Substitutions in a minibinder against a bacterial endonuclease/exonuclease/phosphatase domain-containing protein

The target is a bacterial endonuclease/exonuclease/phosphatase domain-containing protein.

Target sequence: MSFSVMSLNLRFGFAEDGPNNWVHRRCAYEPLLAEFPRDFYAFQEVNDFQATYLAHLLPDYCYIGQRPSAPERWQNNLLFYHKRWRCVHQEHFYLSATPDIPSRFEGSHWPRQCTMGIFDNDYCQTVLVNTHFDFDAEVQIRSARLIRERLRKHTAVGPIVIMGDFNSTPDSGCFAEFTTAKNDGCPTFCNAFSPPFIGTHHKFTGINGGAAIDWILYRGKLIVEHACVITRRFAERYPSDHYPVIAGFSCFSD

Starting binder sequence: SDEEFIKRLAKEFIERLKKEHGDDVEVPFDDEFEESLVKFFANFYKHIDSLEELAKYIRDDFEYVMINFKQDLYYKLGLIPYS

The predicted pose of the binder on its target:
Amino acid sequence: MSFSVMSLNLRFGFAEDGPNNWVHRRCAYEPLLAEFPRDFYAFQEVNDFQATYLAHLLPDYCYIGQRPSAPERWQNNLLFYHKRWRCVHQEHFYLSATPDIPSRFEGSHWPRQCTMGIFDNDYCQTVLVNTHFDFDAEVQIRSARLIRERLRKHTAVGPIVIMGDFNSTPDSGCFAEFTTAKNDGCPTFCNAFSPPFIGTHHKFTGINGGAAIDWILYRGKLIVEHACVITRRFAERYPSDHYPVIAGFSCFSD
Amino acid sequence: SDEEFIKRLAKEFIERLKKEHGDDVEVPFDDEFEESLVKFFANFYKHIDSLEELAKYIRDDFEYVMINFKQDLYYKLGLIPYS
Repeated sequence: MSFSVMSLNLRFGFAEDGPNNWVHRRCAYEPLLAEFPRDFYAFQEVNDFQATYLAHLLPDYCYIGQRPSAPERWQNNLLFYHKRWRCVHQEHFYLSATPDIPSRFEGSHWPRQCTMGIFDNDYCQTVLVNTHFDFDAEVQIRSARLIRERLRKHTAVGPIVIMGDFNSTPDSGCFAEFTTAKNDGCPTFCNAFSPPFIGTHHKFTGINGGAAIDWILYRGKLIVEHACVITRRFAERYPSDHYPVIAGFSCFSD
Repeated sequence: SDEEFIKRLAKEFIERLKKEHGDDVEVPFDDEFEESLVKFFANFYKHIDSLEELAKYIRDDFEYVMINFKQDLYYKLGLIPYS
């Protein structure tokens, strides 16, 4: 049994990026998605009109993570899933001391959010997480702790995959929060990527990948079949100022 | 004109922003701020059907528009390290 994922910070559609404005680069998405069909897509920085565009390109998918209005939403963390999977549980929460109401940790620039779902294909279940962290290191550590605590009750479901834009690198405190065993009953994760890490925030340059701030982390009886940073243009455009990151998994199964 | 309409919307937005959220904005409300907002609204206009609809978004979904504008501005000014 296998499944595949992509994570991509879209660069929000309201951003004024000149030749790289959404209206000019959205044409990259059809060929990108056609070349890399995935079971799951985790998108960050999604404005409403970007979500509409992606939904039209992905007619065989459903998605979760669309928040209804401000202040409950800012930019959505959408998790698209192929219709061969059924979403049997979903959670949407703020990365804050009060996760169930619009709020933020002290020191956070914006109210950051996490989308979490449990997906079933009649053969197995898997847990998927899509999030976008703030910039402050202590906020990031507290955000990682919150996500791990929320996942405690789901560790018996099956494999867990965490995706998103963490605004930090694998040498950070928040990476250590996910990857270092702590004897606290919360899950611990592996990185789908191995060093040396390819930078993922190329800022539309295509020649300087910057910091590796977009991650795919996993837990469970999984083999990483592939993990790639997609550094190419599609329709002569970069899809975003971030590179897409992809991984494929197979279960330890008989 | 479309440009004159957008400039009026920007002034209206700044007045409301000062009144309701002025102590949350980390930069001065000067001519450069207004010019940045005009450019932001012009880009937003490209994603919708009319100036009337633009005005409705700006007035009725104010905080959503405000948060997106602040992120765009702060990144360009170097006040945040990532977009």

All structures and binding outcomes here are computed predictions, and none has been measured.

The first mutant, p.Tyr74Ser, is predicted to be very harmful relative to the starting binder, which remains the incumbent, or best design so far. Binder Tyr74 only grazes target His109, yet with serine no reliable complex emerges. So slight a contact does not explain the loss.

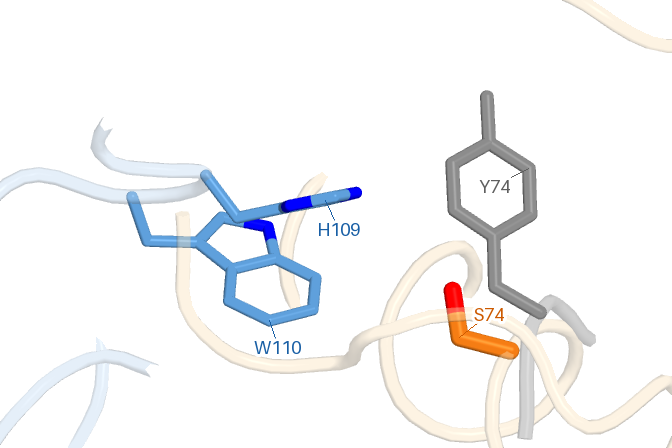
Binder p.Tyr74Ser is overlaid on the earlier pose, with the old side chain gray, the new one orange, and target His109 and Trp110 blue. Only one of the repeated predictions is pictured each time, with dashes for its possible hydrogen bonds; the discussion ignores those that don't recur across predictions.

With p.Tyr64Arg, the design is much less likely to bind, by the model. Binder Tyr64 lies against target Phe14, Arg73 and Trp74 and hydrogen-bonds to Asn47. The mutant cannot be placed reliably, perhaps because it trades an aromatic ring for positive charge beside target Arg73.

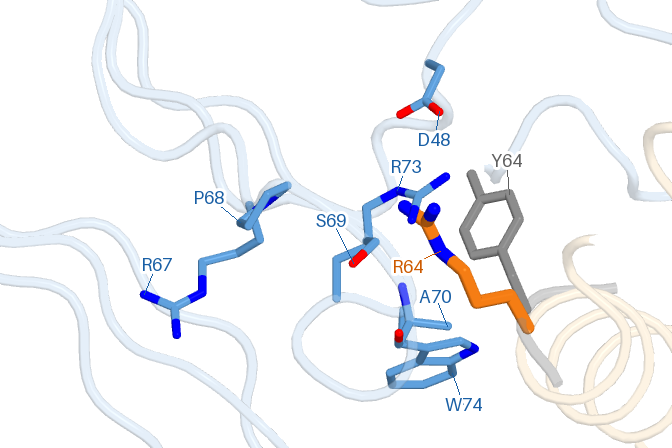
Binder p.Tyr64Arg is overlaid on the earlier pose near target Arg73 and Trp74.

Together, p.Asp72Asn and p.Lys76Tyr are predicted to be very harmful. Both original binder residues hydrogen-bond to the backbone of target Glu16, and Asp72 also touches target Phe12 and Ala15. The mutant has no dependable pose, and either substitution could be responsible.

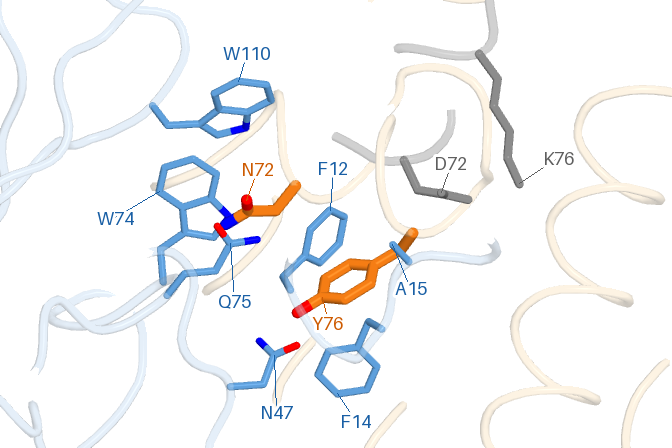
Binder p.Asp72Asn and p.Lys76Tyr are overlaid on the earlier pose near target Phe12, Phe14 and Ala15.

Combining p.Phe44Tyr with p.His47Trp makes binding far less likely, by the model. Binder Phe44 rests on target Phe14, while binder His47 meets target Trp22, Phe49 and the Gly13 backbone. Larger rings may crowd this patch, but the mutant's placement is uncertain and their effects cannot be separated.

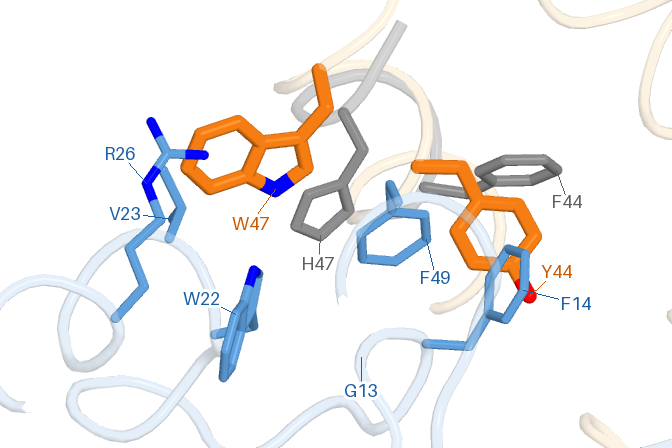
Binder p.Phe44Tyr and p.His47Trp are overlaid on the earlier pose near target Phe14, Trp22 and Phe49.

The loop substitution p.Glu26Leu is predicted to be severely harmful. Binder Glu26 makes only glancing contact with target His109, and replacing its charge with a hydrophobic group leaves no convincing complex. The contacts offer no clear reason.

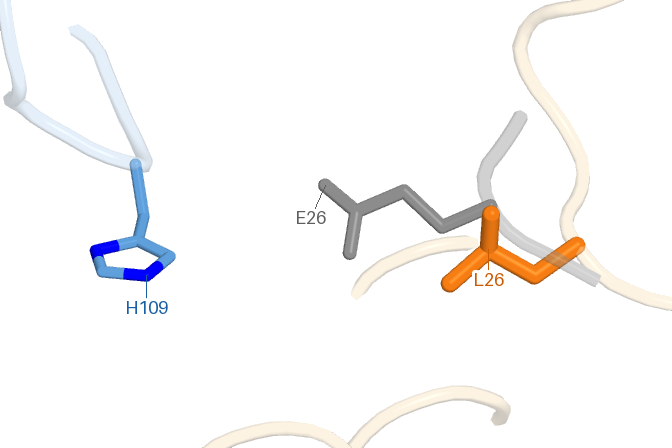
Binder p.Glu26Leu is shown with target His109.

A mutant carrying p.Tyr57Lys and p.Gln71Tyr is much less likely to bind, by the model. Binder Tyr57 scarcely reaches target Asp48, whereas binder Gln71 nestles among target Phe12, Trp74 and Trp110 and hydrogen-bonds to Gln75. A rigid ring may fit poorly there, although the unresolved pose and paired substitutions leave the cause open.

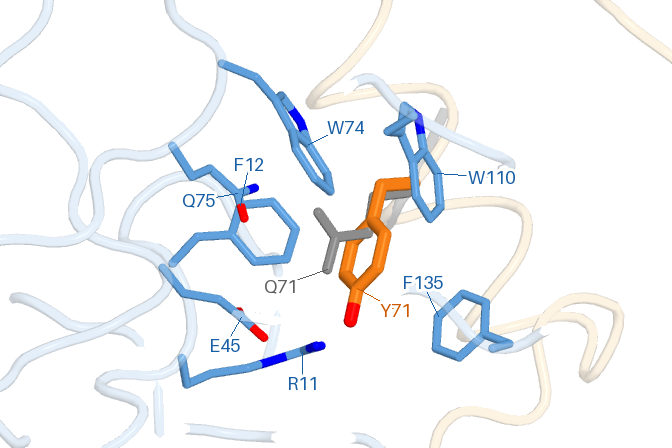
Binder p.Gln71Tyr is overlaid on the earlier pose near target Phe12, Trp74, Gln75 and Trp110.

The substitution p.Pro81Asp is predicted to be harmful. Pro81, in the binder's terminal loop, leans on target Phe135, and the mutant finds no well-defined pose. A carboxylate is probably a poorer partner for that ring than nonpolar proline.

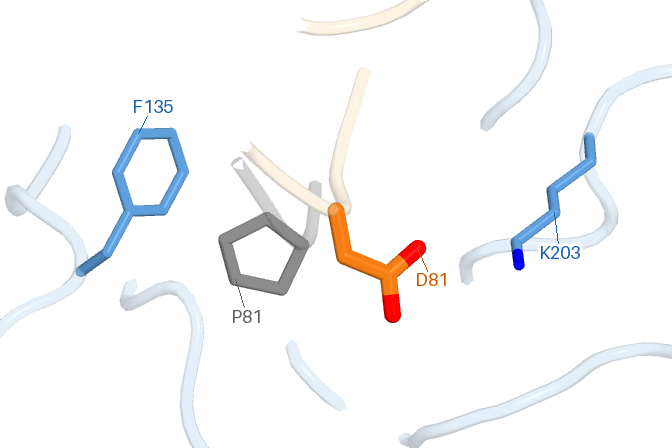
Binder p.Pro81Asp is overlaid on the earlier pose near target Phe135 and Lys203.

The substitution p.Ile67Tyr is predicted to be very helpful. On the binder's fourth helix, Ile67 touches target Trp74 and Trp110. Tyrosine keeps these partners, reaches target Pro71 and Pro111, and adds a backbone hydrogen bond with Trp110. Its broad ring plausibly covers this tryptophan and proline surface more fully. Elsewhere, binder Asp24 gains a salt bridge to target Arg104, while binder Ser83 loses its hydrogen bond to target Arg11. This mutant becomes the incumbent.

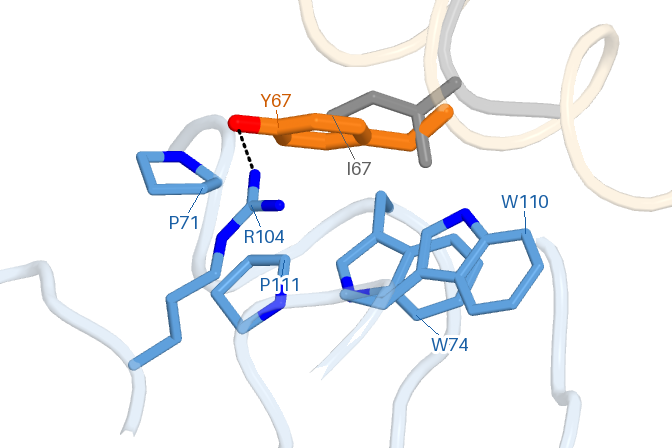
Binder p.Ile67Tyr is shown with target Pro71, Trp74, Trp110 and Pro111.

On that background, p.Tyr75Gln is predicted to be harmless, with no clear gain, and is not kept. Binder Tyr75 brushes target Arg11, His201 and Lys203, while glutamine hydrogen-bonds to Arg11. Binder Ser83 meanwhile loses a hydrogen bond to target His201, so the changes may offset each other.

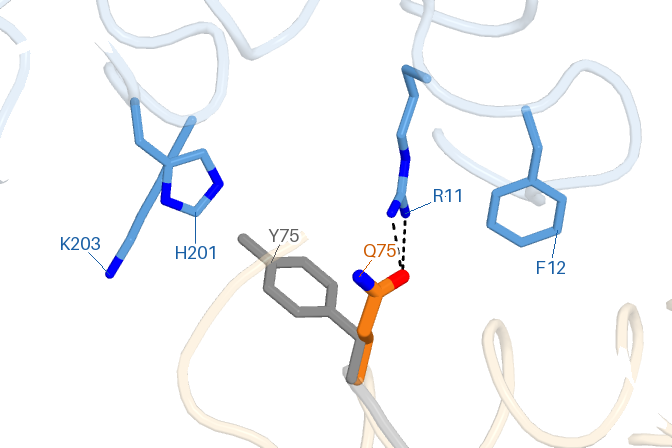
Binder p.Tyr75Gln is shown with target Arg11, His201 and Lys203.

Pairing p.Phe40Tyr with p.Phe44Glu leaves the design far less likely to bind, by the model. Both phenylalanines extend from the binder's second helix onto target Phe14, and the mutant has no trustworthy pose. Added polarity may spoil this hydrophobic cluster, though neither substitution is tested alone.

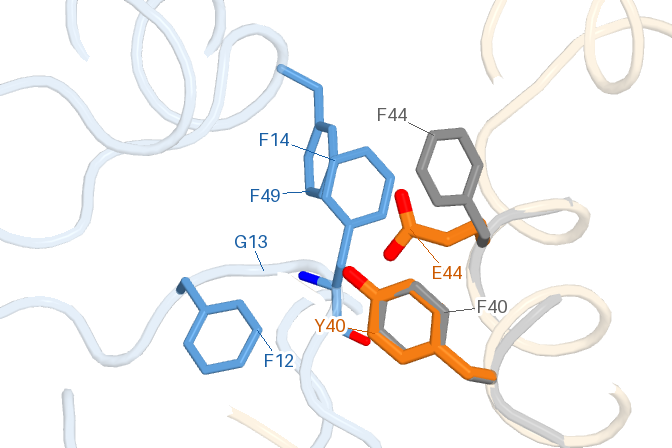
Binder p.Phe40Tyr and p.Phe44Glu are overlaid on the earlier pose near target Phe12, Phe14 and Phe49.

The combination of p.His47Trp and p.Gln71Met is predicted to be very harmful. Tryptophan reaches target Trp22, Val23 and Arg26 but gives up histidine's contact with Phe14 and hydrogen bond to the Gly13 backbone. Methionine stays against target Phe12 and Trp110 but lacks glutamine's hydrogen bonds to Glu45 and Gln75. Lost polar contacts may outweigh the added packing, with each substitution's share unknown.

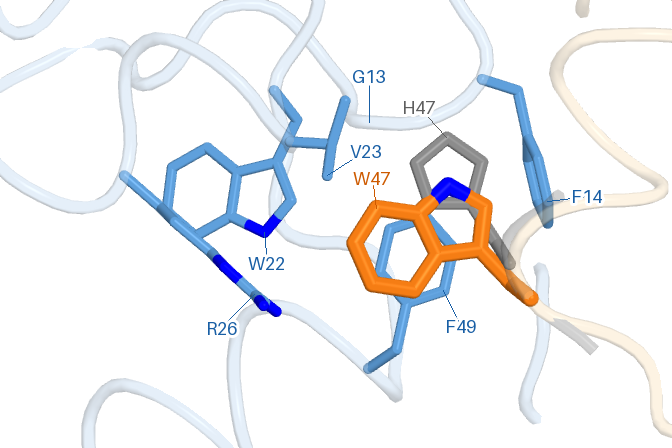
Binder p.His47Trp is shown with target Gly13, Trp22, Val23, Arg26 and Phe49.

By the model, p.Tyr75Phe makes binding less likely. Phenylalanine settles against target Arg11, which tyrosine only skims, but it lacks the hydroxyl. Since glutamine is tolerated here, a polar tip seems to matter more than a ring.

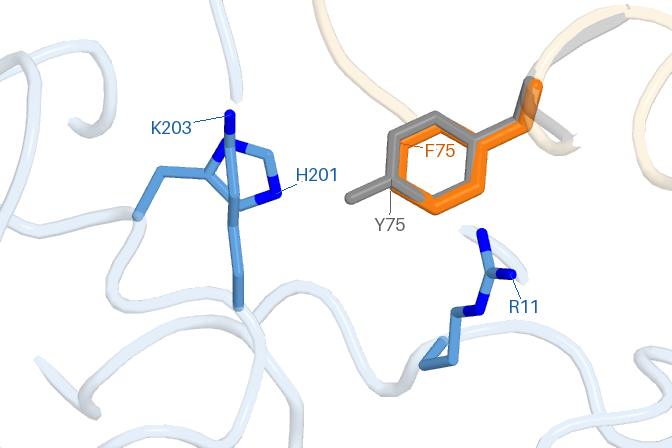
Binder p.Tyr75Phe is shown with target Arg11, His201 and Lys203.

Together, p.Asp24Glu and p.Phe44Met are predicted to be helpful, and both enter the incumbent. At binder position 24, the salt bridge to target Arg104 fades to a marginal contact, while methionine maintains the packing against target Phe14. Binder Phe40 now reaches target Phe12, and binder Asn68 reaches target Trp74, although binder Tyr67 loses its backbone hydrogen bond. Flexible methionine might let the surfaces settle together, but neither substitution can be credited alone.

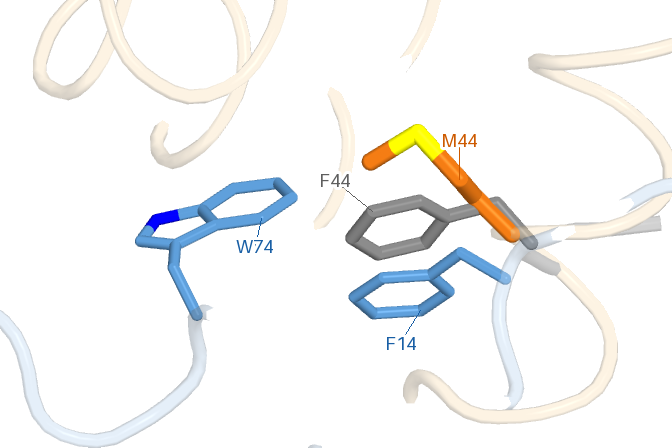
Binder p.Phe44Met is shown with target Phe14 and Trp74.

The p.Gln71Arg mutant is far less likely to bind, by the model. Arginine retains glutamine's contacts with target Phe12, Trp110 and Gln75 and turns the hydrogen bond to Glu45 into a salt bridge. However, it also brings positive charge near target Arg112. Repulsion and extra bulk may cost more than the salt bridge returns.

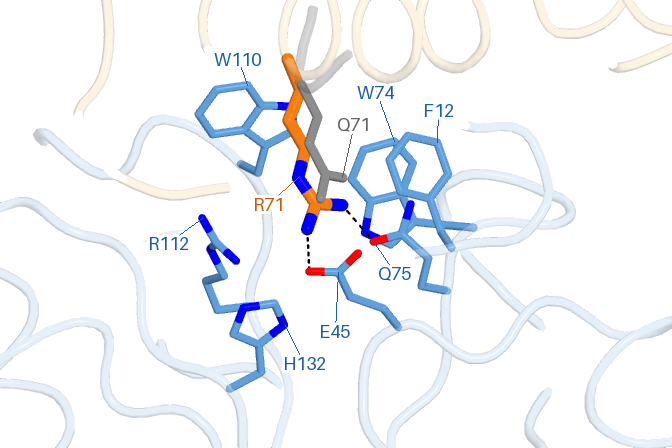
Binder p.Gln71Arg is shown with target Glu45, Gln75, Trp110 and Arg112.

Introducing p.Val65Phe is predicted to be strongly harmful. Binder Val65 has no persistent target partner, whereas phenylalanine meets target Trp110 in a shifted pose. Binder Gln71 loses target Phe12 and Glu45, and binder Asp72 loses its hydrogen bond to target Glu16. The added bulk appears to displace the fourth helix from its usual contacts.

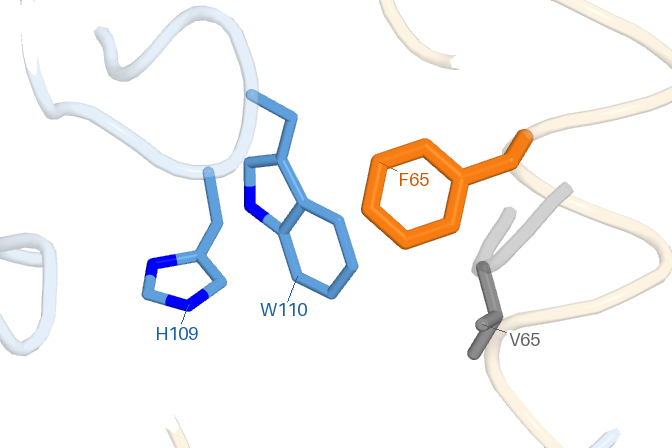
Binder p.Val65Phe is shown near target His109 and Trp110, with the old binder overlaid on the new pose.

With p.His47Tyr and p.Tyr64Arg, binding becomes much less likely, by the model. In the incumbent, His47 touches target Phe14 and Phe49, and Tyr64 touches target Pro71 and Trp74. The mutant's arrangement is uncertain. The earlier result for p.Tyr64Arg suggests that it could account for the loss, leaving the effect of p.His47Tyr unknown.

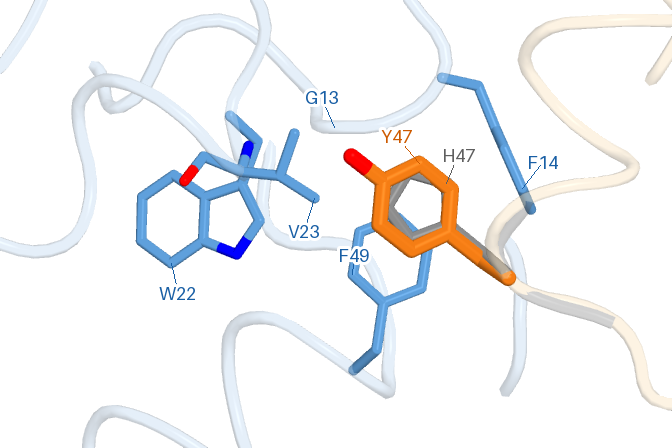
Binder p.His47Tyr is overlaid on the earlier pose near target Phe14, Trp22 and Phe49.

The pair p.Asn43Glu and p.Tyr67Val is predicted to be very harmful. Binder Asn43 hydrogen-bonds to target Asn21 and the backbone of Phe14 and Ala15, while binder Tyr67 covers target Trp110 and Pro111. No reliable complex results. Glutamate removes a hydrogen-bond donor and adds negative charge near target Glu16, and valine offers less surface, so either could contribute.

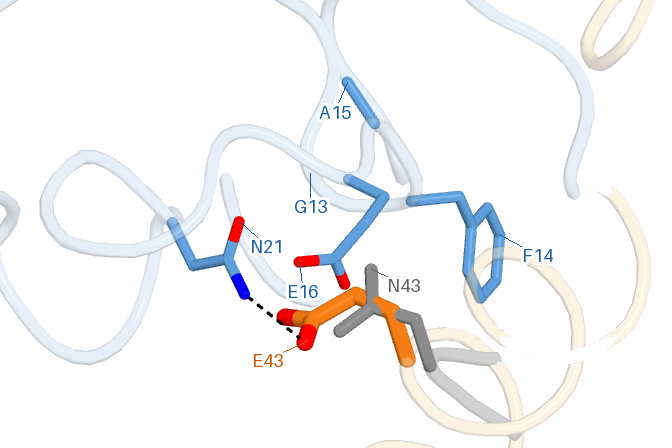
Binder p.Asn43Glu is shown with target Phe14, Ala15, Glu16 and Asn21.

With p.Asn68Asp, the design is more likely to bind, by the model, and becomes the incumbent. Like asparagine, aspartate touches target Phe12 and hydrogen-bonds to Gln75, but the packing against target Trp74 becomes a hydrogen bond. A similarly sized, stronger acceptor may suit that indole NH. Binder Tyr57 and Tyr64 also gain contact with target Pro71 and Ala70, respectively.

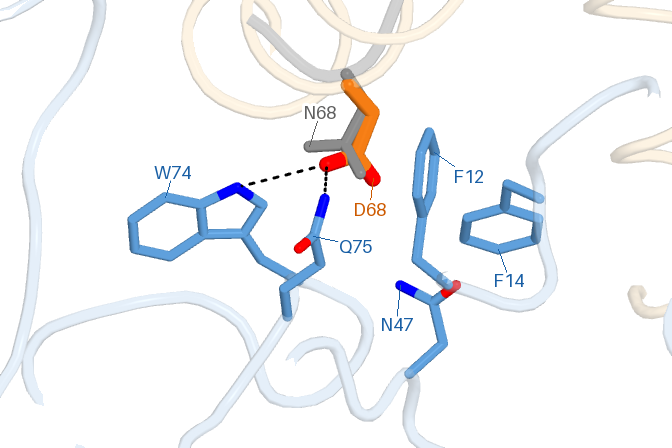
Binder p.Asn68Asp is shown with target Phe12, Trp74 and Gln75.

The best design overall carries p.Asp24Glu, p.Phe44Met, p.Ile67Tyr and p.Asn68Asp. Its interface is confidently predicted, and by the model it is far more likely to bind than the starting design.

Final binder sequence: SDEEFIKRLAKEFIERLKKEHGDEVEVPFDDEFEESLVKFFANMYKHIDSLEELAKYIRDDFEYVMYDFKQDLYYKLGLIPYS

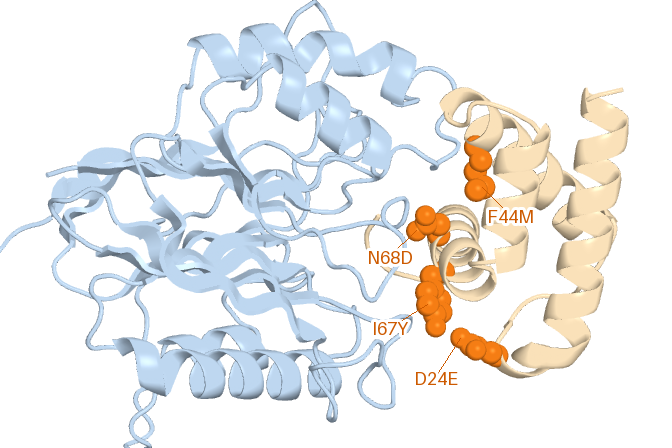
The final complex shows the target in pale blue and the binder in pale orange, with side chains changed from the start as orange spheres.

The predictions favor a binder that covers this target's aromatic loop residues while satisfying the polar groups between them. On the binder's fourth helix, that means tyrosines at 64 and 67 around target Pro71, Trp74 and Trp110, a small acceptor at 68 for target Trp74 and Gln75, neutral glutamine at 71 for target Glu45 and Gln75, and a polar tip at 75. In the binder's terminal loop, proline is preferred to aspartate at 81, where it joins Ile80 and Tyr82 against target Phe135.

Paired substitutions give more tentative support to hydrophobic binder residues at 40 and 44 and histidine at 47 around target Phe14, and to binder Asn43, Asp72 and Lys76 along the target backbone from Phe14 to Glu16. Binder Glu24 forms a salt bridge with target Arg104 in the final model, though its separate value is unknown.

The predictions disfavor arginine at binder positions 64 and 71, a bulky ring at 65, and phenylalanine at 75. They also favor keeping binder Glu26 and Tyr74, even though their modelled contacts with the target are slight.